# Side chains at an antibody interface with a DUF3630 protein

The target is a bacterial protein of the DUF3630 family, possibly a single domain of it. Its site is mostly helical, with a few loop residues, and mixes aromatic and aliphatic side chains with charged ones.

Target sequence: MKPSNRLEIDTLDNEWRDKDSVMLHACFQILKDCVNKERLLDGYTDWESDEKHRNAKAEIEFLYHWWISYSKPAEADFDNYELENEMLVRLINVRWALWT

Starting antibody Fv: VH: EVQLVQSGAEVKKPGASVKVSCKASGYTFTLYTIHWVRQAPGQGLEWIGGILPDPVFTVYRRKFQGRVTMTADTSTSTVYMELSSLRSEDTAVYYCARLRLYGLLDVWGQGTLVTVSS VL: DVQVTQSPSSLSASVGDRVTITCRSSQSVLDSTGINYFSWYLHKPGKAPQLLIYEASTRASGVPDRFSGSGSGTDFTLTISSLQPEDFATYYCMQYVDGVYTFGQGTKVEIK

The two are predicted to dock like this:
């Protein structure tokens, strides 16, 4: 069963946040839901069909793992704004593959 | 074939540092984190931390924060773990392992024995 | 830190026996998106650990079907349906919760 298009951001509480932070968490929550709830990487897409799909699979796995590790509260924040932007750009470049 | 090959055994005195290497081959080095796990004699497995090689991103277990440093060299596909202020309880076999989707460690290095003795 | 209690610490069994090993986490490993970040490993002396089961119940490639995993949330079980001579080893569970990977204490399985 495919989930609804309602986004629930599991790495933020209900308190007010600046929108650059909300944007980061929302974009990566979409990726997380695609992989976990919709089983993107275990679904219909033939990720071995060509080099573009093989590379997209590897990139999605990388971005997913990065987010799962990065978003945890036990990792004290330091100035990582440039890293966050790089990862957002990488997510944008692979968003063509985020369908099931 | 995906492989992780580690540097050889080390003998150190208390208070010294050790730097263990883990050379990766058979996959795109920069797309996966490498994690370090150790086993002291008679003990179970203990997670130390992990590193994303490029862009560099590290996580350390709180117990090791301040004593461990992980680095990567993308030109040689090698990660390093340095543990400082060594104590006798740091005597262990140290493993590197590649992390995959859903938090699993699918490929492990052969292990590096570090012995800390007077 | 989150704790994982693995039991038993050791056991002896005969070839062909059914063996059950359990892990209990002090905190749920079930992610809000429905994934259990929980895996099982086999470790023989002088060898690197070997992945058996991930996502609580999925067998890794090349792992015989006598190995199965079950459970969700806090309680997890590894079952060996018919123990073989090559299965003597120490078994570890591992979980990922709140940024921390934690192994169980291990279960040493000895063949009689």
């Amino acid at each position: 069963m495919k989930p609804s298009n309602r986004l629930e951001i599991d790495t933020l509480d209900n308190e007010w946040r600046d929108k650059d932070s909300v944007m980061l968490h929302a974009c990566f929550q979409i990726l997380k839901d695609c992989v976990n709830k919709e089983r993107l990487l275990d679904g219909y897409t033939d990720w071995e069909s060509d080099e573009k799909h093989r590379n997209a699979k590897a990139e999605i796995e990388f971005l997913y793992h990065w987010w799962i590790s990065y978003s945890k509260p036990a990792e004290a924040d330091f100035d990582n704004y440039e890293l966050e932007n790089e990862m957002l750009v990488r997510l944008i470049n692979v968003r063509w593959a985020l369908w099931t | 074939e995906v492989q992780l090959v580690q540097s050889g055994a080390e003998v150190k005195k208390p208070g010294a540092s050790v730097k263990v290497s883990c050379k990766a081959s058979g996959y795109t080095f920069t797309l996966y984190t490498i994690h370090w796990v150790r086993q002291a004699p008679g003990q179970g497995l203990e997670w130390i931390g992990g590193i994303l090689p490029d862009p560099v991103f590290t996580v350390y277990r709180r117990k090791f924060q301040g004593r461990v440093t992980m680095t990567a060299d993308t030109s040689t596909s090698t990660v390093y773990m340095e543990l400082s202020s060594l104590r006798s309880e740091d005597t262990a076999v140290y493993y590197c392992a590649r992390l995959r989707l859903y938090g699993l460690l699918d490929v492990w290095g052969q292990g590096t024995l570090v012995t800390v003795s007077s | 830190d989150v704790q994982v209690t693995q039991s038993p610490s050791s056991l002896s069994a005969s070839v062909g026996d059914r063996v059950t090993i359990t892990c209990r986490s002090s905190q749920s490993v079930l992610d809000s998106t429905g994934i259990n970040y929980f895996s099982w490993y086999l470790h023989k002396p002088g060898k690197a650990p070997q992945l058996l089961i991930y996502e609580a119940s999925t067998r890794a490639s090349g792992v015989p079907d006598r190995f199965s995993g079950s459970g969700s949330g806090t309680d997890f079980t590894l079952t060996i349906s018919s123990l073989q001579p090559e299965d003597f080893a120490t078994y570890y569970c591992m979980q990922y919760v709140d940024g921390v990977y934690t192994f169980g204490q291990g279960t040493k399985v000895e063949i009689k």

All structures and binding effects here are computed, not measured, and may be mistaken. Numbering runs sequentially along each chain, without an antibody scheme. Binder residues carry VH or VL, and all others are the target's.

At the start, CDR-H1 and CDR-H2 lie around target F62, CDR-H3 reaches E61 and D42, and CDR-L1 covers K32 and N36. This design is our first running best.

## VH L52V/R100W

Is the VH L52V/R100W mutant a better binder than the running best? No, the two are predicted to be on par, so neither change is kept.

In CDR-H2, valine still touches target F62 but no longer reaches W66. In CDR-H3, tryptophan gives up arginine's salt bridge to E61 and only grazes H65. Elsewhere, VL Y37 loses its hydrogen bond to Y64, while VH L101 gains contact with H65 and VL S32 a backbone hydrogen bond to K37. These gains may offset the losses.

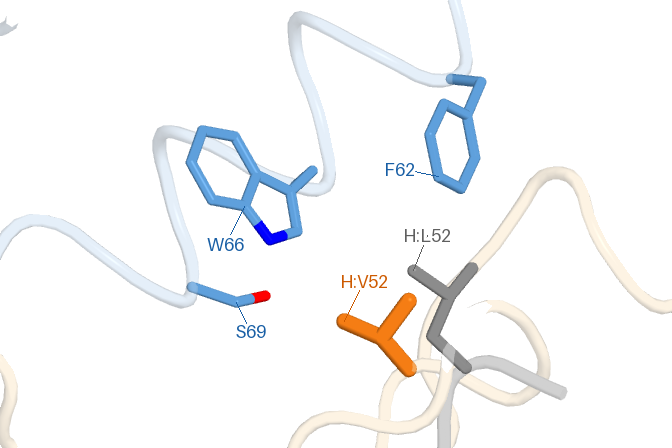
VH L52V, with the old side chain gray, the new one orange, and target F62, W66 and S69 blue. The close-ups each come from a single predicted structure, whose polar contacts are dashed; the description keeps to bonds found in a majority of the models.

## VH Y102M

How does VH Y102M alter the interaction with the target? The predicted interaction is diminished, and tyrosine stays.

This CDR-H3 tyrosine hydrogen-bonds to target D42, whereas the methionine mutant cannot be placed reliably. Methionine has no side-chain donor to offer a carboxylate, which may explain the loss.

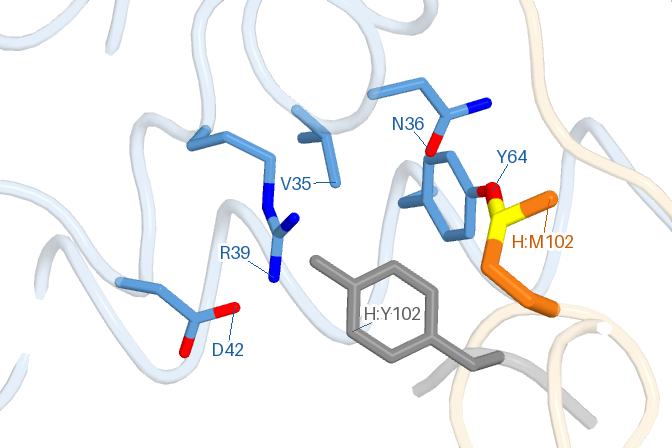
VH Y102M beside target V35, N36, R39, D42 and Y64.

## VL D31Y

Does VL D31Y leave binding intact? No, it impairs predicted binding and is dropped.

The CDR-L1 aspartate forms a salt bridge with target K32, although it also sits near the negative D10. With tyrosine, no dependable pose emerges. Any relief from repulsion seems too small to pay for losing the bridge and fitting in a ring.

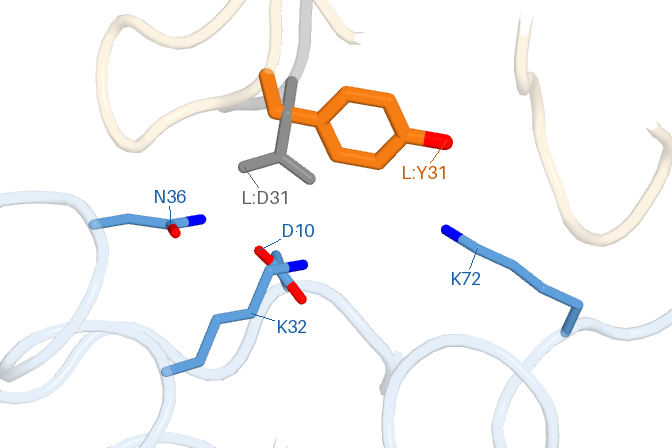
VL D31Y laid onto the earlier design's pose, with target D10, K32, N36 and K72.

## VL I35V

Is complex formation favoured or disfavoured by VL I35V? It is predicted to be favoured, and this mutant becomes the running best.

Both isoleucine and the shorter valine rest against target N36 from CDR-L1, so the contacts do not explain the gain.

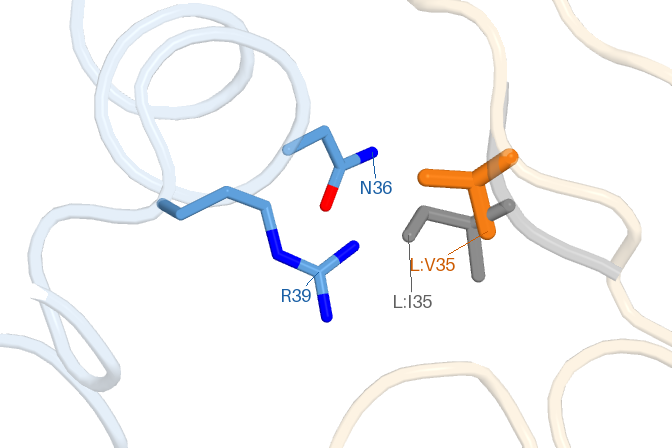
VL I35V next to target N36 and R39.

## VH G103M

Does adding VH G103M make a better binder? Yes, a far better one by prediction, and the change is carried forward.

Glycine at this CDR-H3 position makes no lasting contact, while methionine lies against target I68. A flexible, nonpolar side chain plausibly fills unused space, and replacing glycine may also steady the loop.

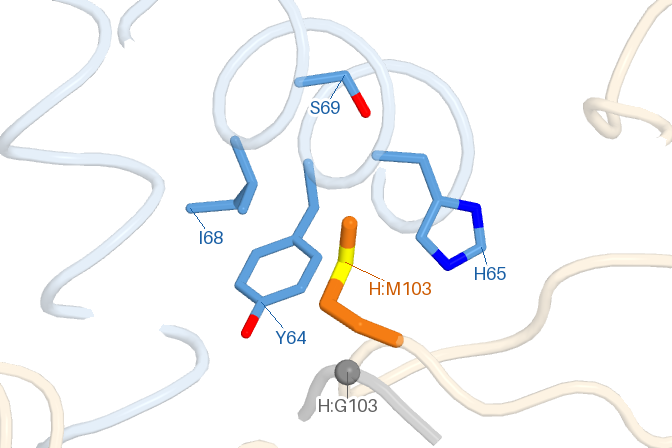
VH G103M with target Y64, H65, I68 and S69.

## VH R100Y/L101D

What does VH R100Y/L101D do to the interaction? The computed interaction is greatly diminished, so the running best stands.

Tyrosine forfeits arginine's salt bridge to target E61. Aspartate loses leucine's packing against V35, L41 and Y64 and its backbone hydrogen bond to E61, and brings a negative charge beside that glutamate. Both CDR-H3 positions keep their backbone bonds to H65, and new contacts appear elsewhere, including a hydrogen bond from VH Y32 to E61. Poorer charge matching and lost packing probably outweigh these, though we cannot divide the blame between the changes.

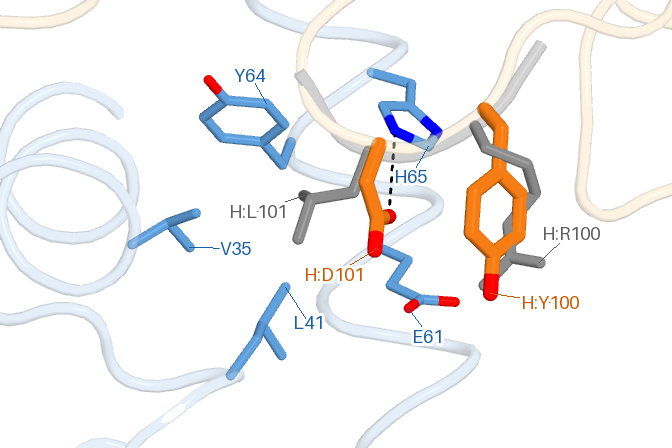
VH R100Y/L101D among target V35, L41, E61, Y64 and H65.

## VL T33Y

Does binding survive VL T33Y intact? No, it is predicted to suffer badly, and threonine stays.

This small CDR-L1 residue nestles against target K32, N36 and K37 and hydrogen-bonds to N36. The mutant has no trustworthy pose, perhaps because the ring is too large for so close a fit.

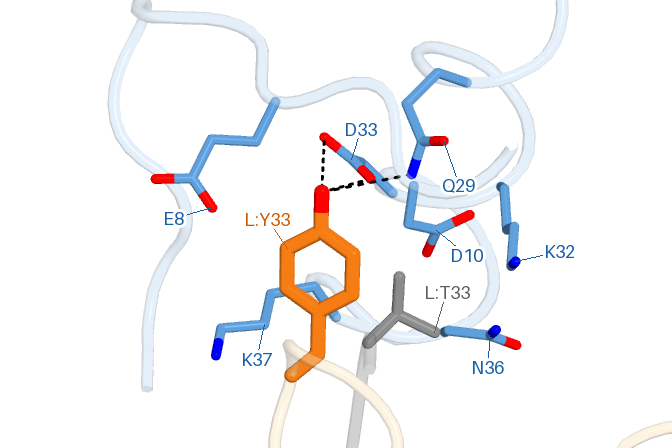
VL T33Y with nearby target residues, including K32, D33, N36 and K37.

## VL D31Y on the updated background

With VL V35 and VH M103 in place, is complex formation favoured by VL D31Y? It is strongly disfavoured in the prediction, and the change is again dropped.

The salt bridge to target K32 is removed as before, and the binder's placement becomes uncertain. Gains elsewhere apparently do not make this aspartate dispensable.

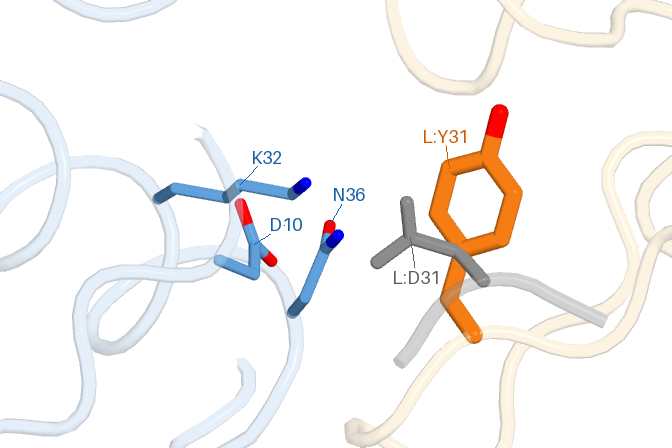
VL D31Y overlaid on the earlier design's pose, near target D10, K32 and N36.

## VH L101N/VL E55W

Is VH L101N/VL E55W a better binder than the running best? No, it is expected to be a far poorer one, and neither change is kept.

The leucine contacts target V35, L41, E61 and Y64, and the CDR-L2 glutamate pairs with R39. The mutant yields no reliable structure. Putting a polar amide in a largely nonpolar patch could be responsible, as could replacing a salt bridge with a bulky ring.

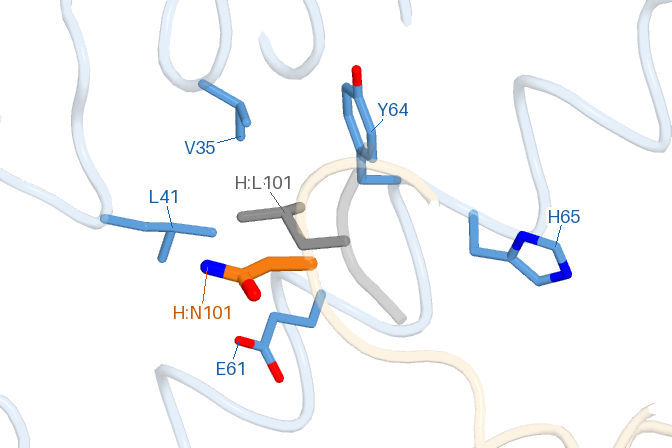
VH L101N facing target V35, L41, E61, Y64 and H65.

## VH M103N

How does VH M103N affect the interaction? It leaves the modelled interaction about the same, so methionine remains.

Asparagine trades the packing against target I68 for a hydrogen bond to H65, while VH L101 loses its backbone bond to that histidine. The advantage over glycine therefore seems not to require a nonpolar side chain, since a polar contact serves about as well.

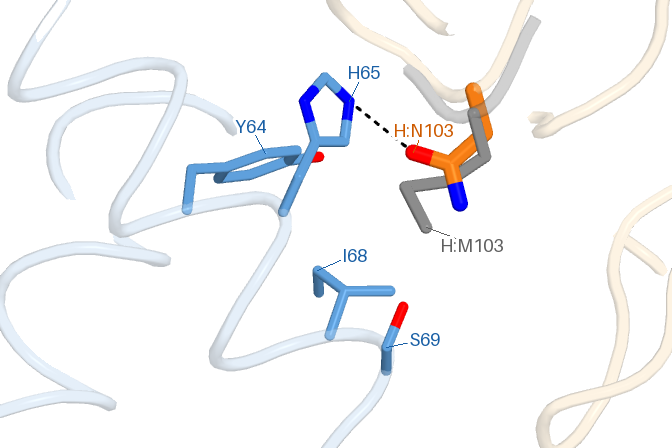
VH M103N beside target Y64, H65, I68 and S69.

## VH F57Y/VL D98W

Does VH F57Y/VL D98W leave binding intact? No, computed binding weakens, and the pair is set aside.

In CDR-H2, phenylalanine touches target W66, S69, Y70 and L83, but tyrosine retains only S69 and Y70. Its hydroxyl may suit those largely nonpolar surroundings poorly. In CDR-L3, tryptophan exchanges the salt bridge to K72 for packing against T11, K72 and P73. Either change could carry the cost.

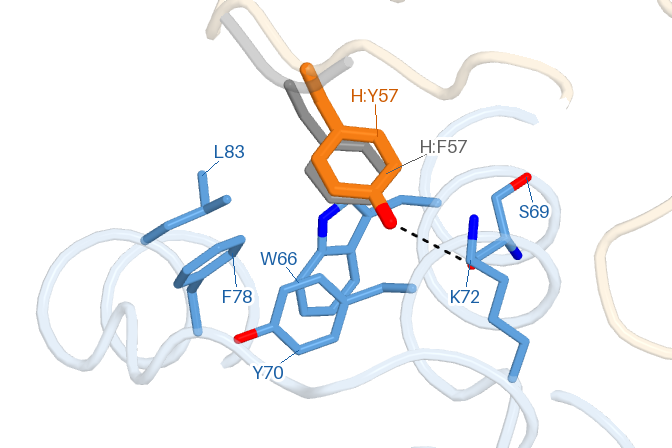
VH F57Y with surrounding target residues, including W66, S69, Y70 and L83.

## VH Y102W

Does VH Y102W favour or disfavour the complex? Neither: predicted formation is essentially unaffected, and tyrosine is retained.

Tryptophan preserves the packing against target V35 and R39, adds Y64, and hydrogen-bonds to N36 in place of D42. Unlike methionine, it offers both a broad surface and a donor, which may be why it is tolerated.

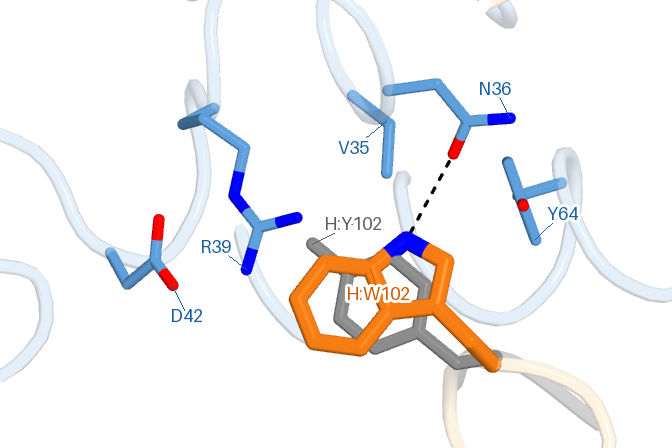
VH Y102W among target V35, N36, R39, D42 and Y64.

## VL D98A

Is the VL D98A mutant a better binder? No, it is predicted to be level with the running best, which stays as it is.

Alanine loses the salt bridge and only brushes target K72, while VH L31 picks up contact with A58. The bridge appears to contribute little overall, as is common for charge pairs exposed to water.

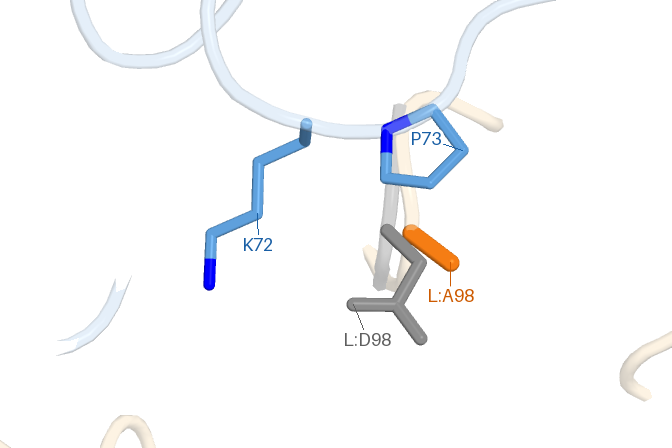
VL D98A near target K72 and P73.

## VH T33F/VL D98G

How does VH T33F/VL D98G alter the interaction? The predicted interaction is greatly enhanced, giving a new running best.

In CDR-H1, threonine has no steady partner, whereas phenylalanine settles against target H65, W66 and S69. In CDR-L3, glycine gives up the salt bridge and merely skims K72 and P73. Since alanine there makes little difference, the new aromatic packing is the likelier cause. Still, neither change is tested alone, and glycine's flexibility could contribute.

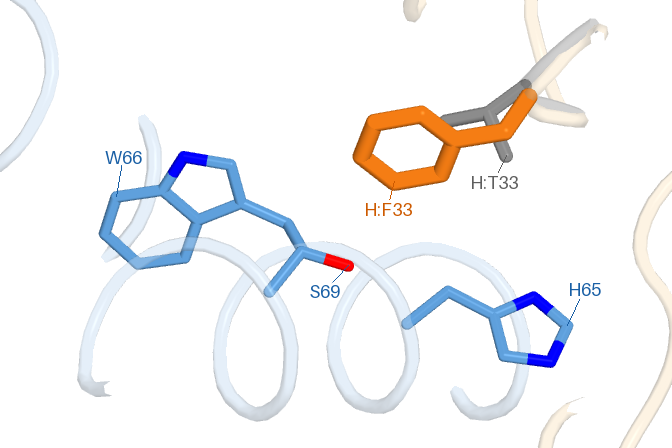
VH T33F with target H65, W66 and S69.

## VH Y102R

Is binding left intact by VH Y102R? Yes, predicted binding is essentially untouched, and the running best keeps tyrosine.

Arginine maintains the hydrogen bond to the backbone of target V35, forms a salt bridge with D42, and lies against R39 and Y64. VL E55 also no longer sits close to the like-charged D42. However, arginine brings positive charge near R39 and gives up packing against V35, and VH L101 loses contact with Y64. These effects plausibly cancel.

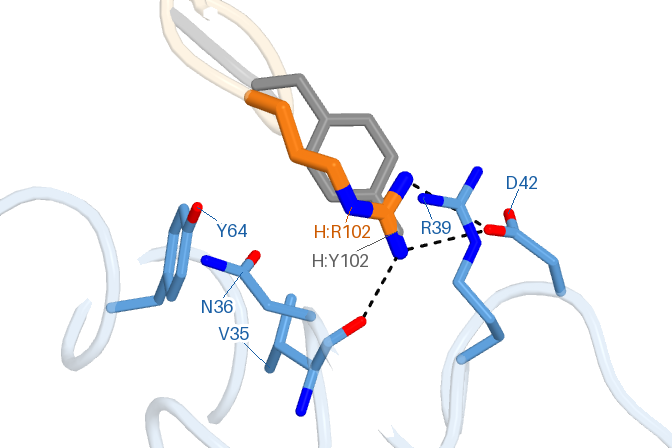
VH Y102R beside target V35, N36, R39, D42 and Y64.

## What this target wants from a binder

The best design overall carries VH T33F/G103M and VL I35V/D98G. It is predicted to bind far better than the start, with a confidently modelled interface.

Final sequence: VH: EVQLVQSGAEVKKPGASVKVSCKASGYTFTLYFIHWVRQAPGQGLEWIGGILPDPVFTVYRRKFQGRVTMTADTSTSTVYMELSSLRSEDTAVYYCARLRLYMLLDVWGQGTLVTVSS VL: DVQVTQSPSSLSASVGDRVTITCRSSQSVLDSTGVNYFSWYLHKPGKAPQLLIYEASTRASGVPDRFSGSGSGTDFTLTISSLQPEDFATYYCMQYVGGVYTFGQGTKVEIK

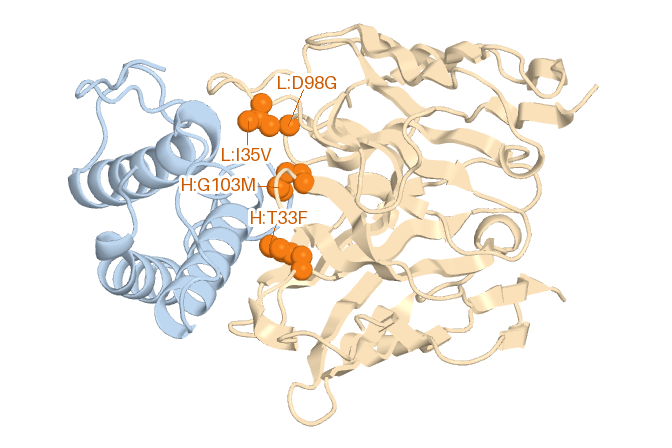
The whole final complex, with the target pale blue, the binder pale orange, and side chains that differ from the start as orange spheres.

The predictions favour close coverage of the helical stretch from target E61 to Y70. The best design supplies phenylalanines at VH 33 and 57 and leucine at VH 101, although these positions are tested only in paired changes. VH 103 does better with a side chain that reaches the target, whether methionine or asparagine. VH 102 suits a large hydrogen-bond donor: tyrosine, tryptophan or arginine.

Around target K32 and N36, the predictions favour compact CDR-L1 residues, namely VL D31, VL T33 and VL V35. Salt bridges seem to differ in value. The one from VL 98 is dispensable, while those from VH R100 and VL E55 are retained but never tested alone.

The changes to avoid, on these predictions, are tyrosine at VL 31 or 33, methionine at VH 102, and probably polar or acidic residues at VH 101.